# A helical minibinder against a DUF4125 family protein

The surface this binder covers, on a DUF4125 family protein from Eubacteriales, combines helices rich in methionine and aromatic residues with glycine-containing loops and scattered charges. The 77-residue binder lays three helices across it.

Target: MFGFKDEEERLKAVEDIIQKEWDMFQKVHNIGGRAGCQDDWNTFHIMRFSQYSAWNDFMIKSYANDTEEAISHGRNLVMEKYAFMMEFTDPLYYKRELESHMPVLDLEAMNMVEEISWYMVDCEKELADQYPKLARAGRPIEAGGDASGFTSVETYAKGELKTYSKNTLKLYLDYVRENRAAGKNLALMVRDTMVKMYGYRSIEDAENKL

Starting binder: MTPEELWEEFKEMEKRMLKEIDDVDDDDDDDDDDDDDDDDDARQKKAFLRYQLFERLTTILAQVLDKGMIKAILASR

Predicted complex (target, then binder):
């Protein structure tokens, strides 16, 4: 598997992914109709772009293929993400009504989801220690912090990871293991990009102004 | 709290936050004379409020999904 030829080719792949996810997001059905966030492309793009800008080329290529495969089979990965999250937010309904219709993850895939999510939670805890105001603006970290009107970083991460192919999961796990062994924090990398896209000079600048 | 009640609270919060964002624009339309830092601060504040609104909205989405519609879609594949 090869990386991208140049940054332009990489950026095109990222933008293609985000457009497909945006189209999927438009088809998510809420009980009261459309949510306002379904009309806010700019914010959606910043959040998704900041995530993918921190990924390596192989993860982006693998996930680009995942989105193409999903579309070719009539799947909506964004809807599936929220459906997977219901295992944590409405477990009785999920197990009774949804689980039999969801994609099936084998033991290897489930183990990778658990390990990746553990690293993501660990990274978010470190971020919250360093930048408490910025962390407070987001979600609770662990699934035990899920509440009416809030879903945790852990619940969201697991819901999203369960939509990934095994190849994407393997690449993600290798990447997060490498980052942590090197003392890098993926959550910090994403948040730094995000606040810079909002016009802050750095994550420290954003924290000081909150 | 029922999903319907959560949705109604969300819509009220959305209305309040959109007004707050509009109030930043009123400050941002002040005199153009030499105050680049004020323009940047207002733009950053507006952008961060929109981020907070978006996070707040997506935080509840898994709890306000139309469960019957989603089940029907998933079962039809």

Binder helix 1 lies along target residues Asn30 to Ala35. Helix 2 runs from target Tyr200 past Arg139 to Tyr82, and helix 3 covers the target's Met79 to Met102 region. All structures and binding effects here are computed, not measured.

Each round modifies the best design so far, and its replacements are kept only if it scores above that design. Replaced residues belong to the binder, and their contact partners to the target.

## Round 1: p.Gln63Gly + p.Asp66Ser

Predicted affinity is essentially unchanged. Gly63 gives up most of glutamine's contact with target Thr89. Ser66 loses target Ile31 but keeps the hydrogen bond to His29, which joins two backbones and needs no particular side chain.

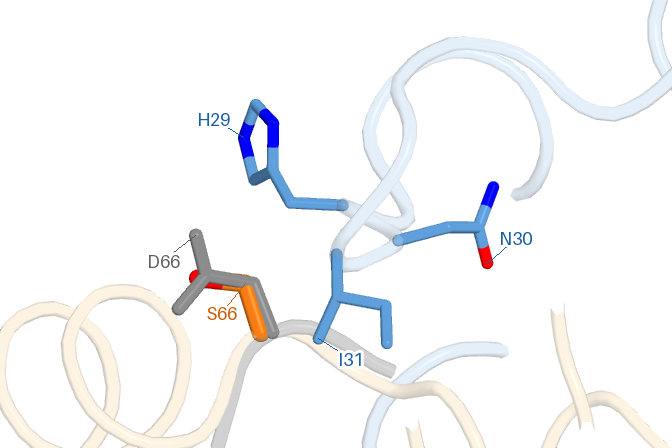
Binder p.Asp66Ser, with the old side chain gray, the new one orange, and target His29, Asn30 and Ile31 blue. These views use one predicted model apiece and draw its polar contacts as dashes; the description keeps to bonds found in a majority of the models.

## Round 2: p.Asp66Ser + p.Ala75Ser

Predicted affinity falls. Ser66 behaves as before, while Ser75 hydrogen-bonds to target His101, where alanine simply rested. Since Ser66 was tolerated earlier, I suspect Ser75, whose new bond may not repay stripping water from its hydroxyl.

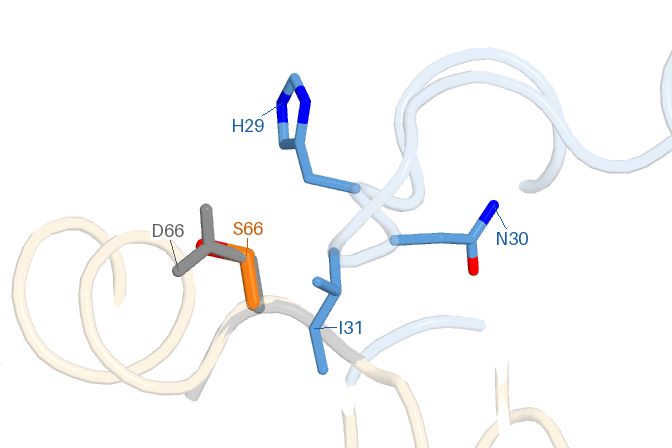
Binder p.Asp66Ser beside target His29, Asn30 and Ile31.

## Round 3: p.Met1Asn + p.Thr59Glu

This pair scores about level with the start. Position 1 hardly engages the target either way. Glu59 exchanges Phe150 packing and a hydrogen bond to Thr151 for contact with Ser152, so threonine's interactions appear replaceable.

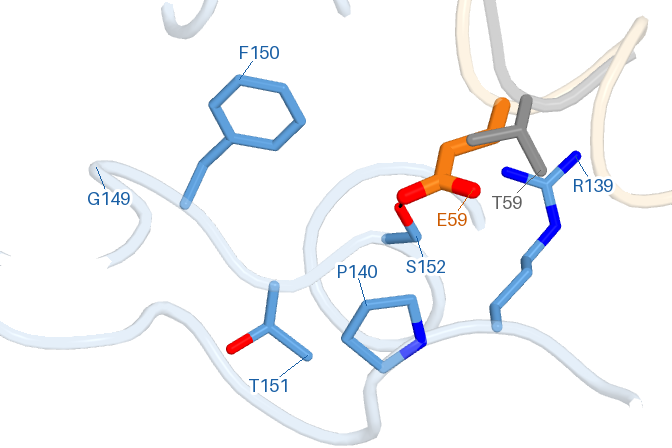
Binder p.Thr59Glu near target Phe150, Thr151 and Ser152.

## Round 4: p.Glu4Arg + p.Leu6Tyr

Predicted affinity is lower. Arg4 lets go of target Ile31, while Tyr6 keeps leucine's contact with Gly149. Binder Trp7 also loses target Gly33 and Ala35, suggesting that helix 1 sits less snugly, though either replacement could be responsible.

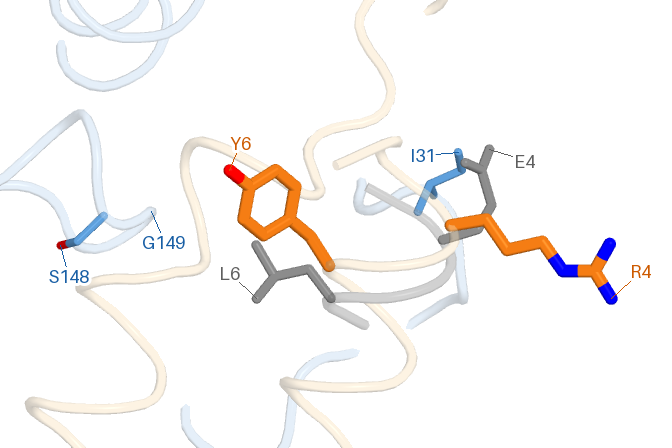
Binder p.Glu4Arg + p.Leu6Tyr with target Ile31, Ser148 and Gly149.

## Round 5: p.Thr59Trp + p.Met69Asn

Predicted affinity holds steady. Trp59 preserves the contacts with target Phe150 and Thr151, and Asn69 still lies against His29. Position 59 apparently has room for a large ring, which finds no new partner.

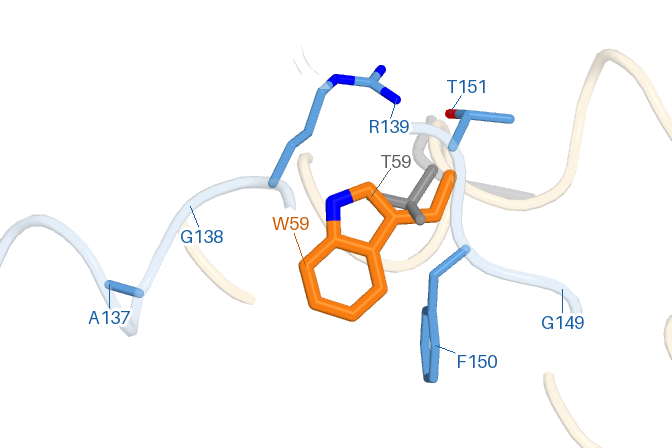
Binder p.Thr59Trp near target Arg139, Phe150 and Thr151.

## Round 6: p.Gln44Tyr + p.Lys67Trp

Predicted affinity falls sharply. Tyr44 stays against target Gly199 and Tyr200 but no longer hydrogen-bonds to Lys209. Trp67 adds nonpolar contacts while sacrificing lysine's salt bridge to Asp90 and the hydrogen bond to Tyr93. Extra packing seems a poor substitute for these polar interactions.

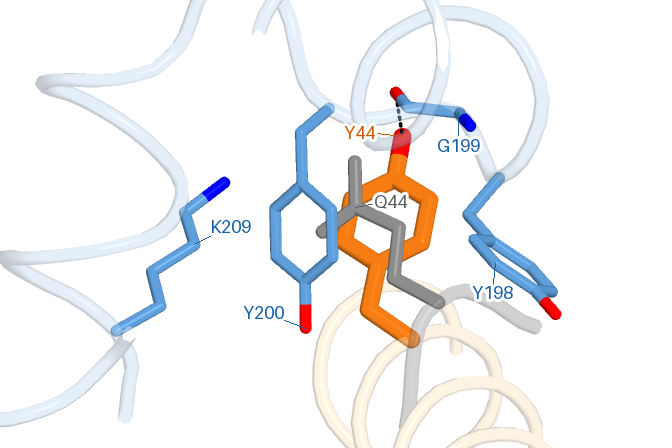
Binder p.Gln44Tyr beside target Gly199, Tyr200 and Lys209.

## Round 7: p.Ala47Ile + p.Lys67Glu

The design scores far below the start. Ile47 touches target Tyr198 as alanine did. Glu67 loses the Asp90 bridge and Met86 packing, and puts negative charge near Glu97. Both substitutions of binder Lys67 thus point to a preference for positive charge, although neither is isolated.

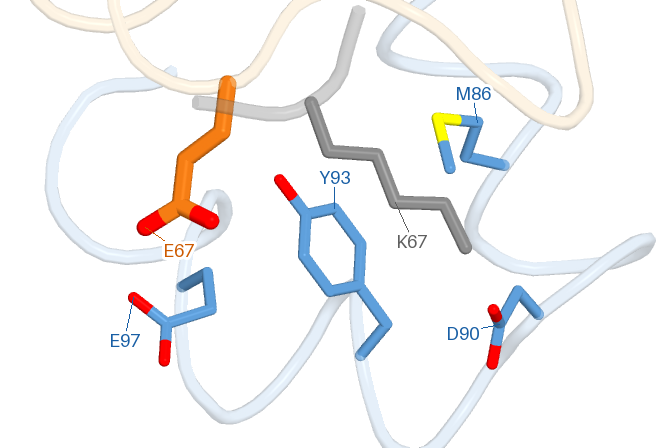
Binder p.Lys67Glu among target Met86, Asp90, Tyr93 and Glu97.

## Round 8: p.Glu14Leu + p.Lys71Tyr

Predicted affinity is much lower. Glu14 only grazed target Gly36, whereas Lys71 lay against Leu98 and formed a salt bridge with Glu97. Losing that charge is a plausible cause, but the new complex is too uncertain to read contacts from.

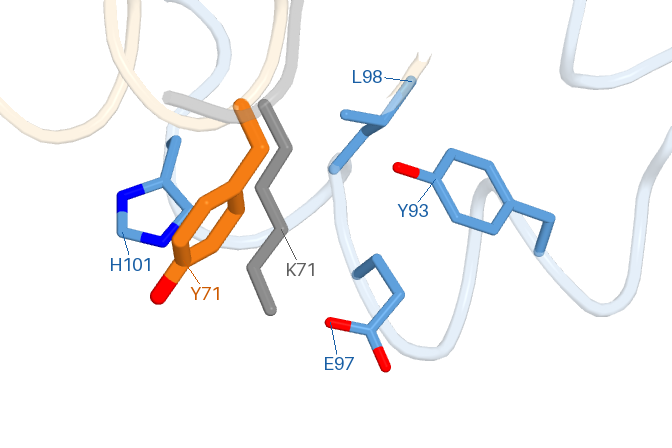
Binder p.Lys71Tyr with target Glu97, Leu98 and His101.

## Round 9: p.Glu4Asp + p.Arg56Gln

This variant scores below the start. Both side chains are shorter, and both nearly lose their partners: target Ile31 for Asp4, Phe150 for Gln56. Reach may matter at either site, since even charged residues pack through their methylene groups.

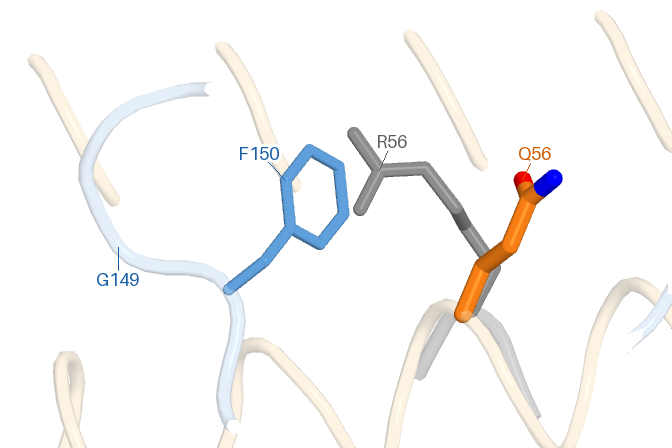
Binder p.Arg56Gln near target Gly149 and Phe150.

## Round 10: p.Arg56Gln + p.Thr59Val

Predicted affinity falls steeply. Neither new residue holds a stable contact, so their Phe150 packing and the Thr151 hydrogen bond disappear. The drop exceeds the previous one, hinting that valine suits this loop poorly. Lost contacts at 59 cannot fully explain it, because Glu59 shed them without evident cost.

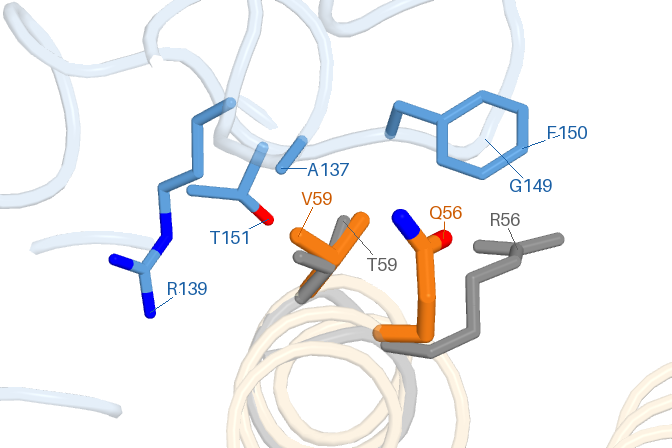
Binder p.Arg56Gln + p.Thr59Val with target Arg139, Phe150 and Thr151.

## Round 11: p.Phe54Ile + p.Leu61Ile

Predicted affinity is lower. Ile61 retains target Phe25 and Tyr82, but Ile54 falls short of Phe44 and Met47, which the phenyl ring reached. An underfilled hydrophobic patch is the likelier explanation.

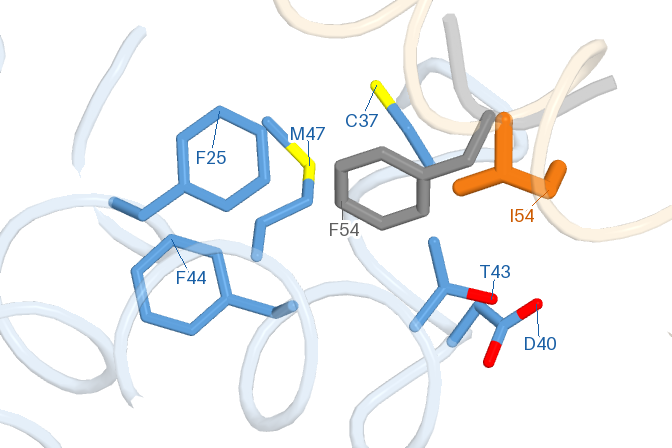
Binder p.Phe54Ile among target Cys37, Thr43, Phe44 and Met47.

## Round 12: p.Ala47Gly + p.Ile60Met

Predicted affinity rises, making this the best design so far. Gly47 largely releases target Tyr198, and Met60 touches Gly149 as isoleucine did. Nearby, binder Gln44 gains a backbone hydrogen bond with target Tyr200, and binder Gln63 reaches Gly149. Helix 2 may settle differently, but the replaced residues' own contacts do not explain the gain.

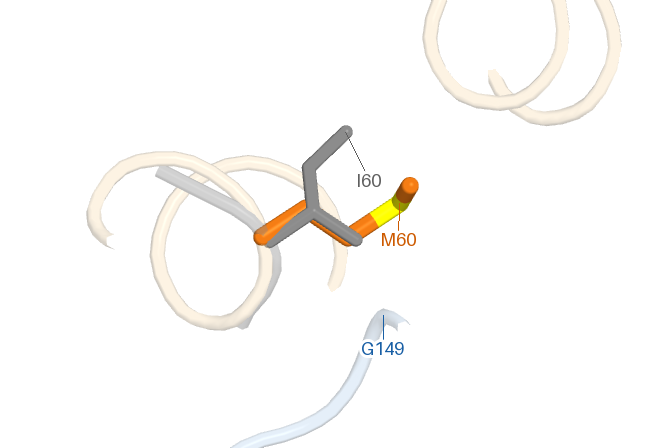
Binder p.Ile60Met beside target Gly149.

## Round 13: p.Asp66Leu + p.Ala75Ile

The pair scores far below the round 12 design. Leu66 keeps the backbone bond to target His29, but its packing shifts from His29 and Asn30 to Met79. Ile75 still meets His101. Leucine may be drawn away from the loop toward a greasier partner, though bulk at 75 could also hurt.

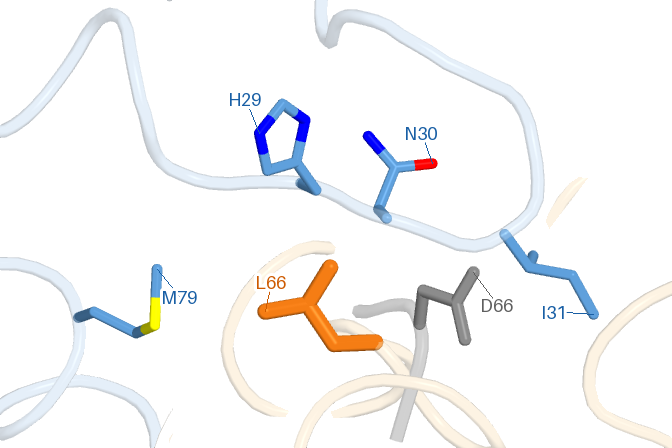
Binder p.Asp66Leu with target His29, Asn30 and Met79.

## Round 14: p.Leu6Met + p.Leu74Tyr

Predicted affinity falls. Position 6, already peripheral in this background, has no stable partner as methionine. Tyr74 leaves target Met79 and Met102 for His101, suggesting that leucine fits those methionines better than a larger, hydroxyl-tipped ring.

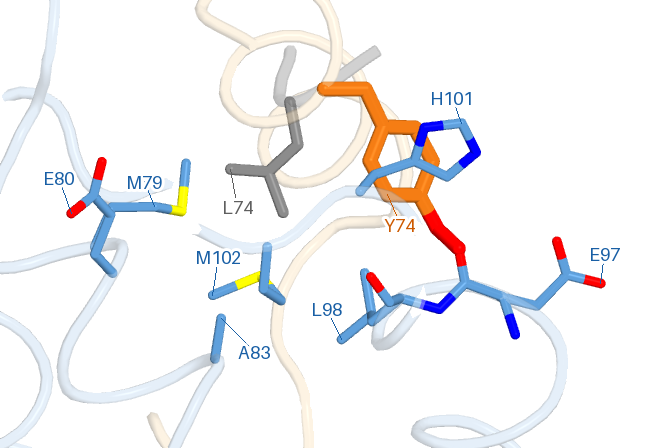
Binder p.Leu74Tyr among target Met79, His101 and Met102.

## Round 15: p.Thr59Ser + p.Asp66Gln

Predicted affinity is higher, and both replacements are carried forward. Ser59 loses target Arg139 but keeps Phe150 and adds a backbone-to-backbone hydrogen bond with Thr151, perhaps because its smaller size lets the chains approach. Gln66 retains His29 and Asn30 and extends to Ile31. Either could supply the gain.

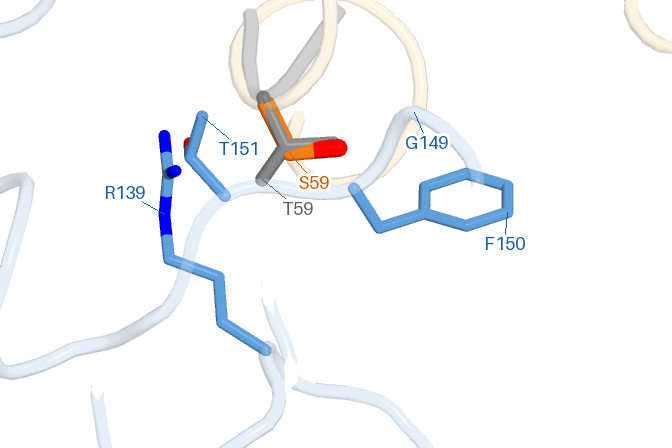
Binder p.Thr59Ser near target Arg139, Phe150 and Thr151.

## Round 16: p.Arg50Lys + p.Leu65Tyr

This scores below the round 15 design. Position 50 only skims target Asp40 and Thr43 with either residue. Tyr65 abandons Tyr82 and Met86 for Tyr93, so the loss of leucine's hydrophobic seat is the more probable cause.

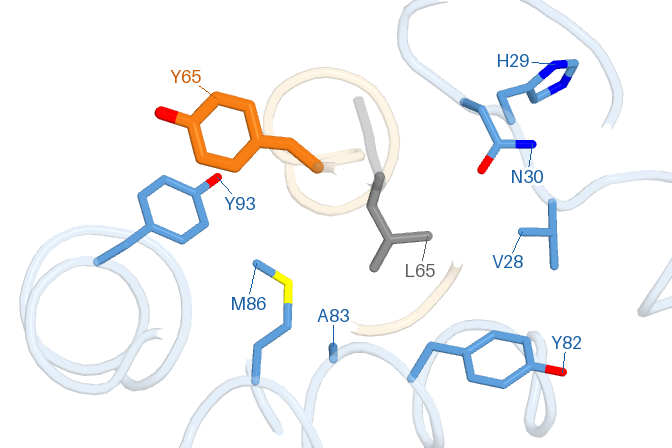
Binder p.Leu65Tyr among target Tyr82, Met86 and Tyr93.

## Round 17: p.Leu57Ala + p.Met60Ile

Predicted affinity is lower. Ala57 keeps target Cys37 but loses Gly36, while Ile60 firms up contact with Gly149. Binder Ser59 also loses its backbone-to-backbone bond with target Thr151. Trimming leucine probably costs packing, but restoring isoleucine may contribute too.

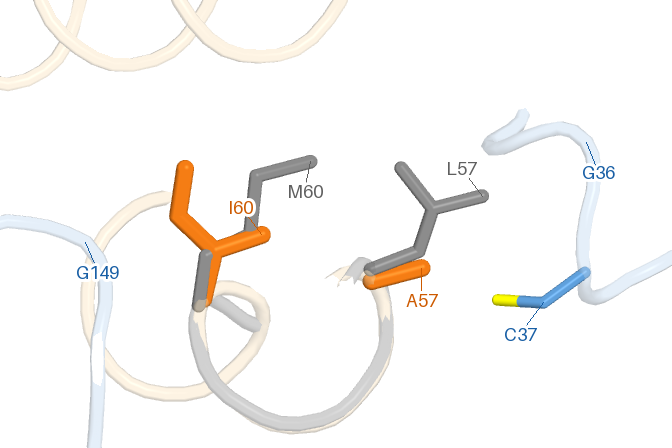
Binder p.Leu57Ala + p.Met60Ile with target Gly36, Cys37 and Gly149.

## Round 18: p.Gln66Ser + p.Lys71Leu

Predicted affinity falls. Ser66 loses target Asn30 and Ile31. Leu71 keeps lysine's packing partners and adds His101, but cannot form the Glu97 salt bridge. Both shorter reach and lost charge are plausible costs.

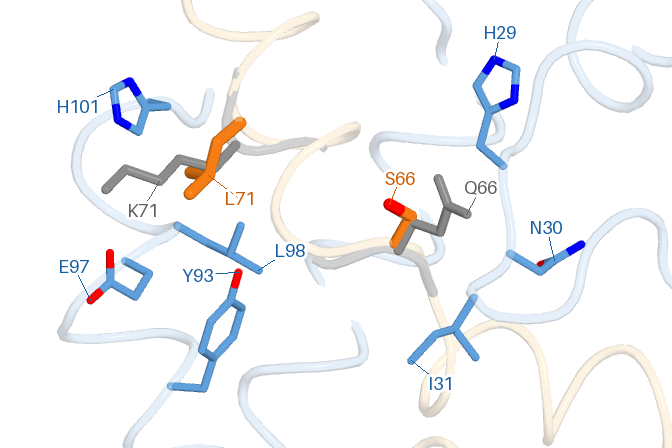
Binder p.Gln66Ser + p.Lys71Leu with target Asn30, Ile31, Glu97 and His101.

## The final design: p.Ala47Gly + p.Thr59Ser + p.Ile60Met + p.Asp66Gln

The round 15 design is the best overall, with higher predicted affinity than the start and a confidently modelled interface.

Final binder: MTPEELWEEFKEMEKRMLKEIDDVDDDDDDDDDDDDDDDDDARQKKGFLRYQLFERLTSMLAQVLQKGMIKAILASR

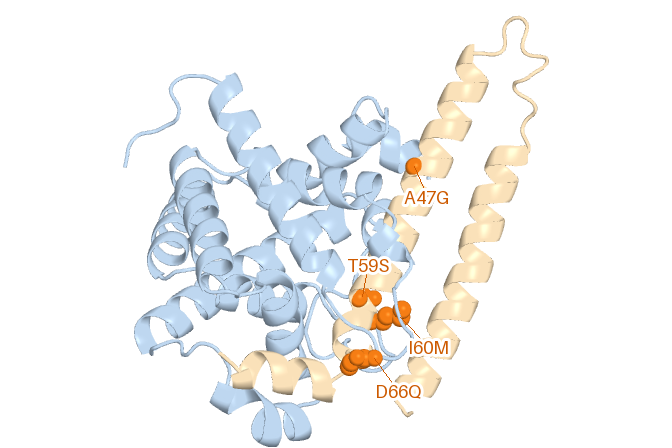
The final complex, with the target pale blue, the binder pale orange and side chains that differ from the start as orange spheres.

## What this target wants

The predictions favor hydrophobic residues of fitting shape: binder Phe54 against target Phe44 and Met47, Leu57 against Gly36 and Cys37, Leu65 against Tyr82 and Met86, and Leu74 against Met79 and Met102. They also favor lysines at binder positions 67 and 71, facing target Asp90 and Glu97. Binder Trp7, Phe48, Tyr51 and Glu55 are prominent in the modelled interface but were never varied.

Along the target's loops, the favored combination is a small Ser59 and a longer, polar Gln66, both making backbone hydrogen bonds, together with Gly47 and Met60. Keeping binder Glu4, Arg56 and Ala75 also looks prudent.

Because replacements came in pairs, these individual preferences remain inferences. Taken together, the predictions argue against trading salt bridges for bulk, shrinking the hydrophobic residues at 54 and 57, and placing tyrosine at 65 or 74, valine at 59 or leucine at 66.